# Nanobody design against a Eubacteriales SDR family NAD(P)-dependent oxidoreductase

Target sequence: MEKRKYIVITGASSGIGWAMAKAFAERGKHLILIARRLERLEALKSEILKDHPQLNILVKAADLSQLVNVYQVYDELKTNFIEVWINNAGFGNYAGVADQDLKKIETMLHLNVEALTIFSSLYVRDYCNVDGTQLINVSSAGGLYHCPRGGYLLRRKILCEQFHRRVVPGT

Starting nanobody, numbered sequentially like the target: EVQLVESGGGLVQPGGSLRLSCAASGGTSSINLMGWFRQAPGKEREFVAAIDLSNGSTAYADSVKGRFTISADNSKNTAYLQMNSLKPEDTAVYYCAKHRSYFFEDWGQGTLVTVSS

Modelled complex:
């Protein structure tokens, strides 16, 4: 019996995450949607199910700036088969990067990187040798420590071997 | 360097309790998570619980919620795992771990917990 396959999208209540969720739903994909605000996740789920009532959509409301929550959310998903894991940082939703407090931008960068790195590490650990799976990282962090010309979002696809160095035990 | 020493493992009957301790030495002043993982024979290591030493927040694996409680004593650099209502499926080697920036990177040697009649 074929196992149900899910697409995980973090930051699903943001513009890019919202759009990706709808695009995957159009392709008949089951979804796991992760963001801080439950009401926005439920709204997205309801909107998708209106047009695609056959899909399974799981929502996980969590504050991923709390690192313990990253581990808890991942553990809750261990019984689901995850075909694609999409880390969507969501930082690019701020209006006018040049007008923002640099300290606030630095805080957002650290929070996004920590959660992204941990989720990526856990997914690669579990799925590195599983055919047909993919990790996608959408980053808003490119050049923000130095924004001489208003540096913006970088989007990246991260291969399995690139994360091995960061999960190797160290001092 | 960080060294982690677990204690408190042993043999217990189903429904019983154990309290594991993990003493860290050579710790850093950075924000740190401490956690417990376990590995049953023939299985992969799995997450059990974590605590953020900077703010006291905690998280648990679904399989242990309501039965296990993680706590810490920052003055002693020690994390504890109170395990109640133990089941045979809780039998495993329990590892203490300490998180650095992005990963659990420091690990203890493990303490065996056996739950059987």

All structures and effects described here come from computation and not from experiment.

## CDR1 and CDR2 near the target's Gln66 and Glu114

The Ser57→Val variant is predicted to bind on par with the starting design. In the binder's CDR2, Ser57 hydrogen bonds to Gln66 in a target loop, whereas valine has no hydroxyl and packs against the target's Val68 instead. The nonpolar contact seems to make up for the lost polar one, and the starting design stays.

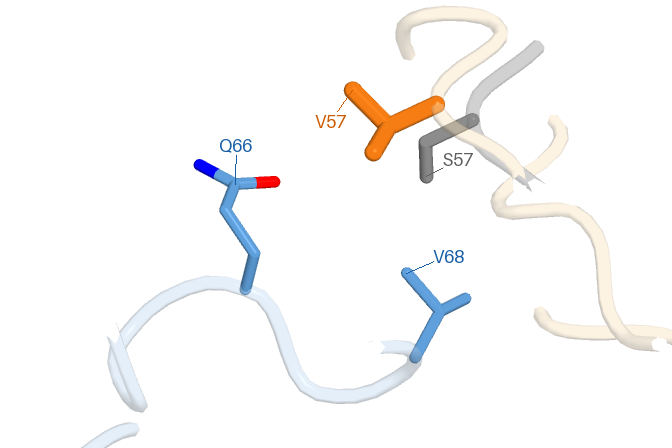
Ser57→Val near the target's Gln66 and Val68, with the old side chain gray, the new one orange and target residues blue. Dashes in these pictures mark polar contacts in a single prediction; the discussion ignores those that don't recur across predictions.

When Ile31→Arg is modeled, the complex with the target is stabilized. Ile31 in CDR1 has no consistent contact with the target, but the longer, positively charged arginine forms a salt bridge with the target's Glu114. Pairing with this acidic helix residue probably explains the gain, and Arg31 is carried forward.

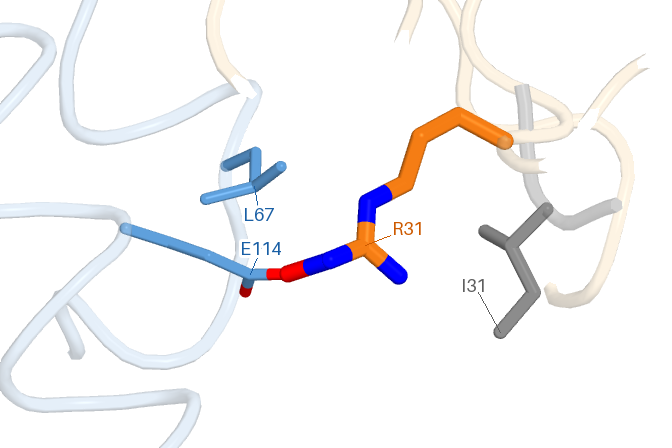
Ile31→Arg with the target's Leu67 and Glu114.

The next design carries Ala59→Thr, which appears in the model to impair binding severely. Ala59 in CDR2 packs against the target's Val68 and Gln72, and with threonine no reliable binding pose emerges. There are no new contacts to inspect, but a branched side chain may be too bulky so close to the target helix. Ala59 stays.

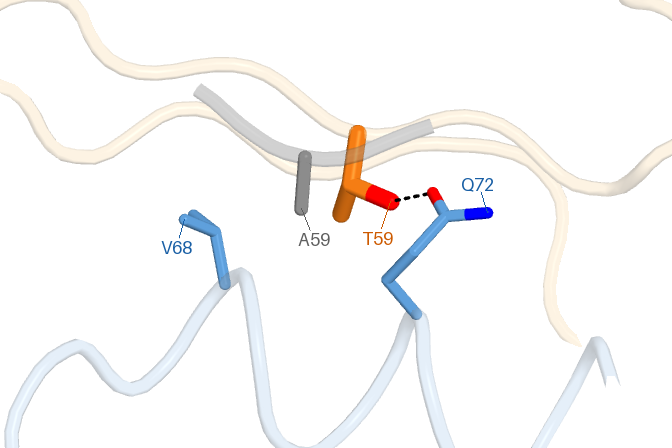
Ala59→Thr with the target's Val68 and Gln72.

With Ser57→Asp, binding is expected to decrease relative to the best design so far. In this comparison both serine and aspartate only graze the target's Gln66 and Val68, so the contacts do not explain the loss. Since valine is tolerated here, the cost may come from an unpaired charge near a nonpolar surface. Ser57 is kept.

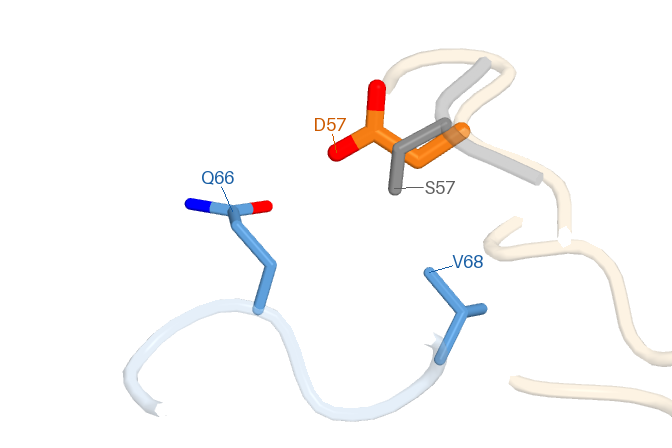
Ser57→Asp with the target's Gln66 and Val68.

## CDR3 along the target's Tyr71 and Thr117

The Tyr102→Ile variant is predicted to bind more strongly than the best design so far. Tyr102 in CDR3 rests on the target's Val113, Glu114 and Thr117, and isoleucine keeps the Glu114 and Thr117 contacts. Elsewhere, the binder's Leu33 gains packing against the target's Tyr71, and the binder's Glu105 forms a salt bridge with the target's Arg166. The smaller side chain may let its neighbors settle closer, and Ile102 is adopted.

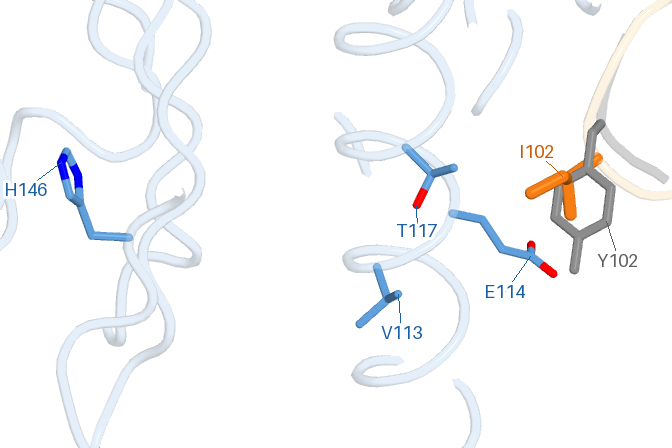
Tyr102→Ile with the target's Val113, Glu114, Thr117 and His146.

When His99→Leu and Ile102→Lys are modeled together, the complex is stabilized. Both lie in CDR3. His99 packs against the target's Tyr71 and hydrogen bonds to it, while leucine keeps only the packing. Position 102 gives up its contacts with the target's Glu114 and Thr117 for a backbone hydrogen bond with Tyr71.

The pose also shifts. The binder's Leu33 trades the target's Tyr71 for Leu67, its framework Arg45 gains a backbone hydrogen bond with the target's Lys78, and its Phe47 packs against the target's Gln72. The binder's Asp62 loses a backbone hydrogen bond with the target's Asp75, and its Lys65 loses a salt bridge with the target's Glu76. Neither mutation can be credited alone, and both are carried forward.

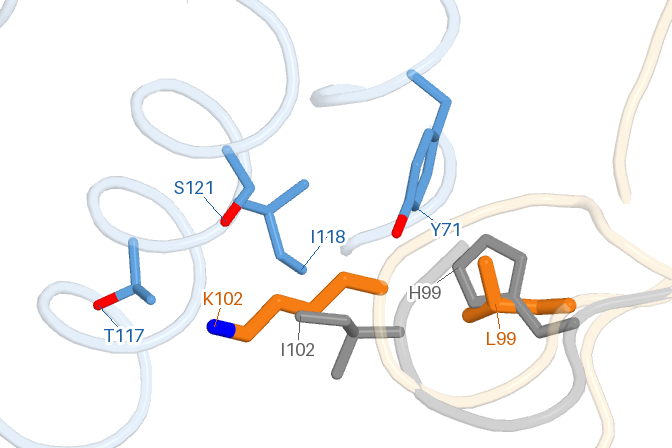
His99→Leu and Ile102→Lys with the target's Tyr71, Thr117, Ile118 and Ser121, the old binder superposed on the new pose.

What is modeled next is Leu99→Ile, and it appears to leave binding about the same. Both side chains pack against the target's Tyr71. The binder's Leu33 also picks up Tyr71, and its Lys102 picks up the target's Thr117, with no clear benefit. The aromatic ring seems to accept either shape of a similarly sized aliphatic partner, and Leu99 stays.

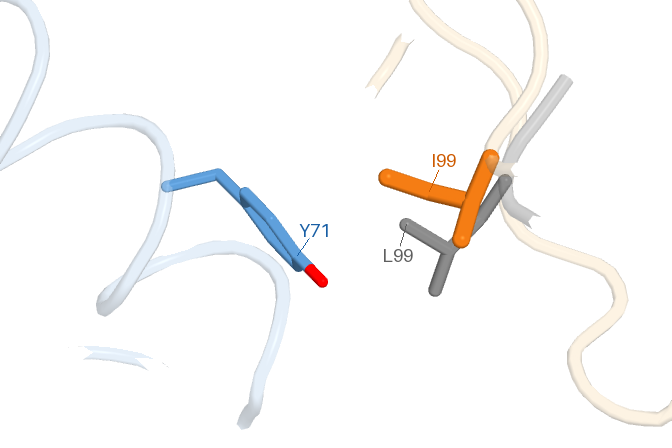
Leu99→Ile with the target's Tyr71.

Once Leu99→Gln is introduced, binding is expected to fall far below that of the best design so far. Glutamine replaces leucine's packing on the target's Tyr71 with a hydrogen bond. The binder's Leu33 and Lys102 gain the same contacts as in the isoleucine design, while its Ser57 stops packing against the target's Gln66. A hydrogen bond seems a poor substitute for nonpolar contact here, perhaps because an amide is costly to strip of water. Leu99 is retained.

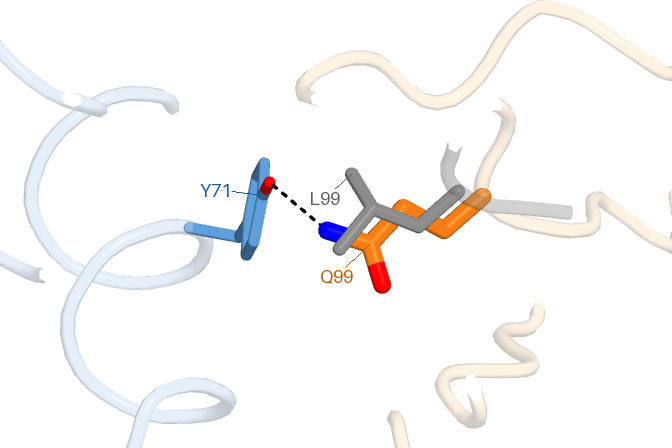
Leu99→Gln with the target's Tyr71.

## CDR1 and CDR2 over the target's Leu67 and Val68

The variant combining Leu33→Tyr and Asp52→Tyr is predicted to bind far more weakly than the best design so far. Leu33 in CDR1 packs against the target's Leu67 and Val68, and Asp52 in CDR2 just brushes Val68. With both tyrosines, the binder finds no dependable pose. The rings may overcrowd this patch, although either mutation alone could be responsible. Neither is kept.

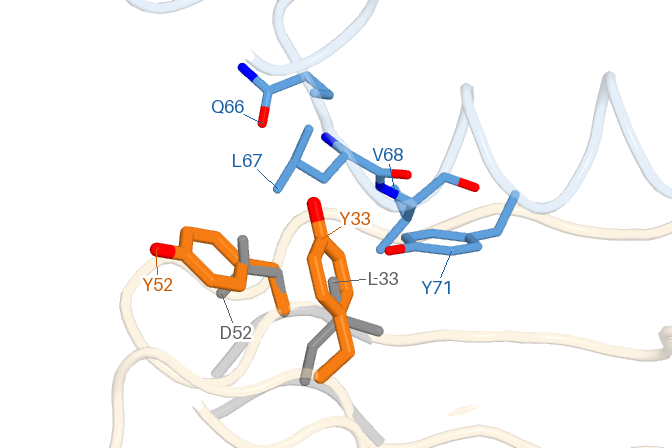
Leu33→Tyr and Asp52→Tyr with the target's Gln66, Leu67, Val68 and Tyr71, the variant superposed on the earlier pose.

## CDR3 positions 103 and 104

When Phe103→Ser is modeled, the complex is strongly destabilized. The binder's Phe103 lies against the target's Ser121, Leu122, Arg125 and Arg166, whereas serine makes no lasting contact. The pose shifts, the binder's Lys102 and Phe104 lose their contacts with the target's Tyr71, and its Ser57 loses packing against the target's Gln66. This suggests that the ring anchors CDR3, and Phe103 stays.

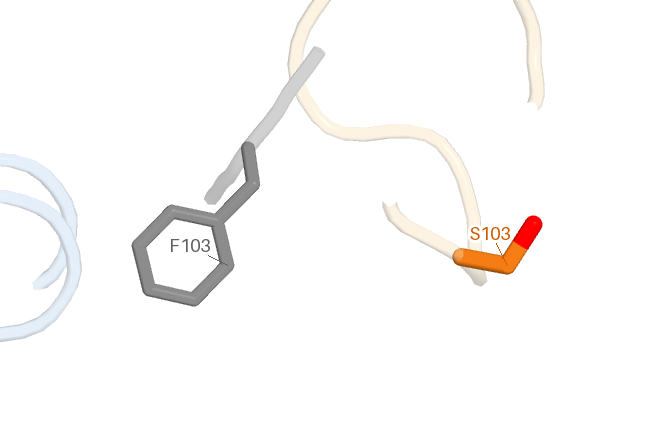
Phe103→Ser, with the old binder superposed on the new pose and no target residue near enough to draw.

The following design has Phe103→Val, which also appears in the model to impair binding greatly. Valine only skims the target's Tyr71, Ser121 and Leu122, and misses the arginines that phenylalanine reaches. New packing of the binder's Lys102 against the target's Thr117 and Ile118 does not compensate. Being nonpolar is apparently not enough, and the site seems to need the reach and broad face of a ring. Phe103 is kept.

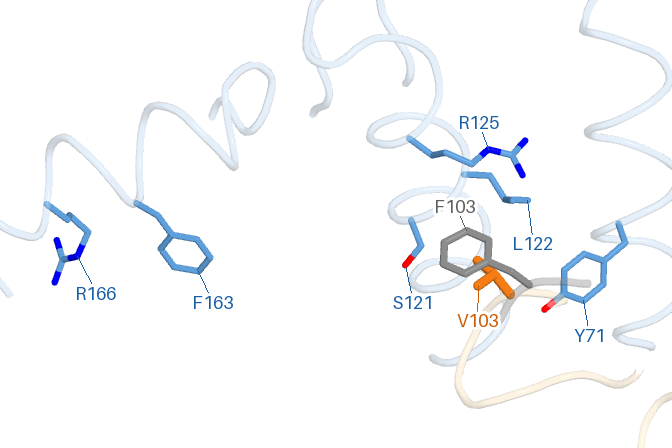
Phe103→Val with the target's Tyr71, Ser121, Leu122, Arg125, Phe163 and Arg166.

With Phe104→Tyr, binding is expected to drop sharply relative to the best design so far. The binder's Phe104 packs against the target's Tyr71, but tyrosine holds no steady contact. The backbone hydrogen bond of the binder's Lys102 moves from Tyr71 to the target's Ser121. The binder's Phe103 also loses the target's Leu122, and its Ser57 loses packing against the target's Gln66. The added hydroxyl may lack room or a partner where the ring normally sits, and Phe104 remains.

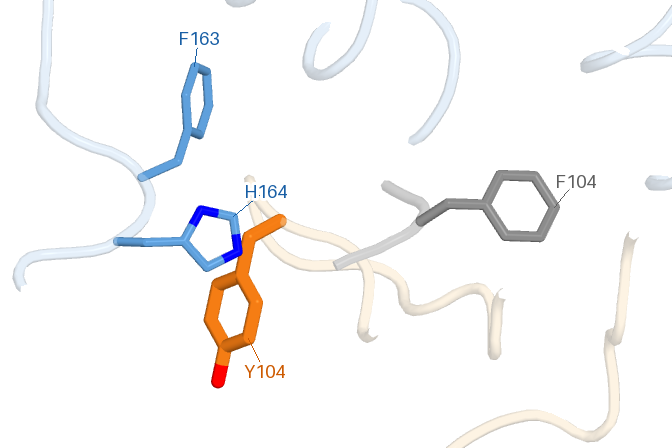
Phe104→Tyr with the target's Phe163 and His164, the old binder superposed on the new pose.

## Residues facing the target's Val68 and Tyr71

The Ala50→Asn variant is predicted to bind about as well as the best design so far. Ala50 in CDR2 packs against the target's Val68. Asparagine keeps that contact and adds a hydrogen bond to the Val68 backbone, while the binder's Ser57 loses packing against the target's Gln66. The gain and loss may cancel, and Ala50 stays.

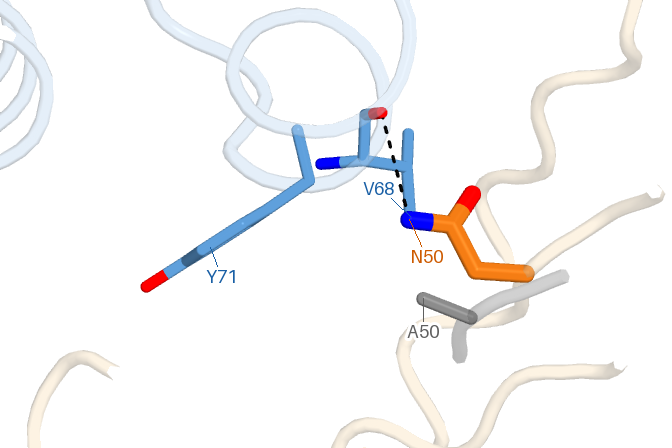
Ala50→Asn with the target's Val68 and Tyr71.

When Ala59→Val is modeled, the complex is greatly destabilized. Valine packs against the target's Val68 and Gln72 just as alanine does. The binder's Leu33 and Phe103 gain contacts with the target's Tyr71 and Val167, respectively, and its Ser57 loses packing against the target's Gln66. These changes do not account for so large a loss. Threonine has a similar shape and also fares poorly, which points to branched bulk rather than polarity. Ala59 is retained.

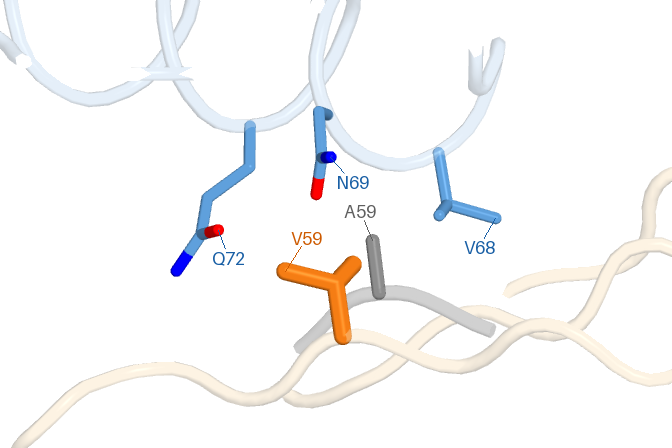
Ala59→Val with the target's Val68, Asn69 and Gln72.

What is modeled in this design is Leu99→Ala, and it appears to impair binding. Alanine is too short to maintain leucine's contact with the target's Tyr71. The binder's Leu33 leaves the target's Leu67 and Val68 for Tyr71, and its Lys102 gains the target's Thr117. The predicted loss is smaller than with glutamine, suggesting that a gap here costs less than a polar amide. Leu99 stays.

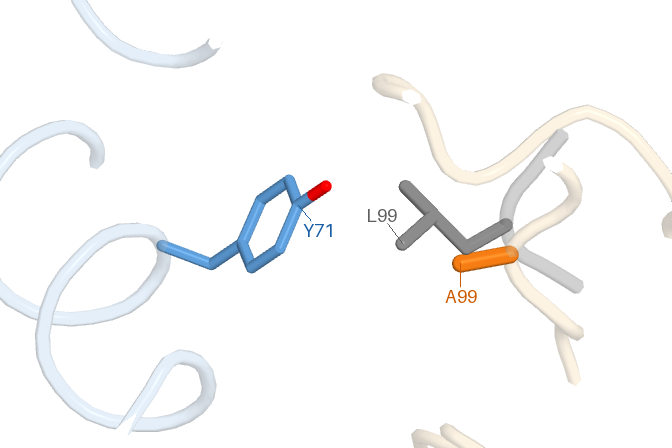
Leu99→Ala with the target's Tyr71.

## The resulting design and the target's preferences

The best design overall differs from the start by Ile31→Arg, His99→Leu and Tyr102→Lys. It is predicted to bind far better than the starting nanobody, and its interface is modeled with confidence.

Final sequence: EVQLVESGGGLVQPGGSLRLSCAASGGTSSRNLMGWFRQAPGKEREFVAAIDLSNGSTAYADSVKGRFTISADNSKNTAYLQMNSLKPEDTAVYYCAKLRSKFFEDWGQGTLVTVSS

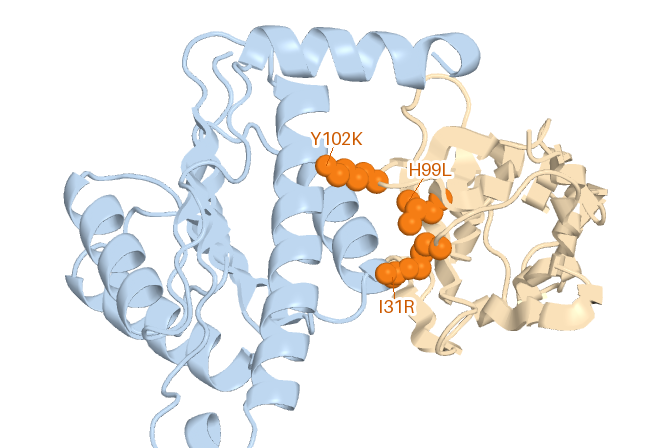
The whole final complex, with the target pale blue, the binder pale orange and the side chains that differ from the start as orange spheres.

The predictions favor a mostly nonpolar interface on the target's helices. The target's Tyr71 suits leucine or isoleucine at binder position 99 and phenylalanine at 104. The patch formed by the target's Ser121, Leu122, Arg125 and Arg166 favors the binder's Phe103, while the target's Leu67 and Val68 are covered by the binder's Leu33. Against the target's Val68 and Gln72, alanine is preferred at binder position 59.

Arginine is favored at binder position 31, where it pairs with the target's Glu114. At 102, isoleucine is predicted to improve on tyrosine, and the advantage of lysine is seen only together with Leu99. Position 50 accepts alanine or asparagine, and 57 accepts serine or valine.

The predictions argue against threonine or valine at 59, aspartate at 57, glutamine or alanine at 99, small side chains at 103, tyrosine at 104, and paired tyrosines at 33 and 52.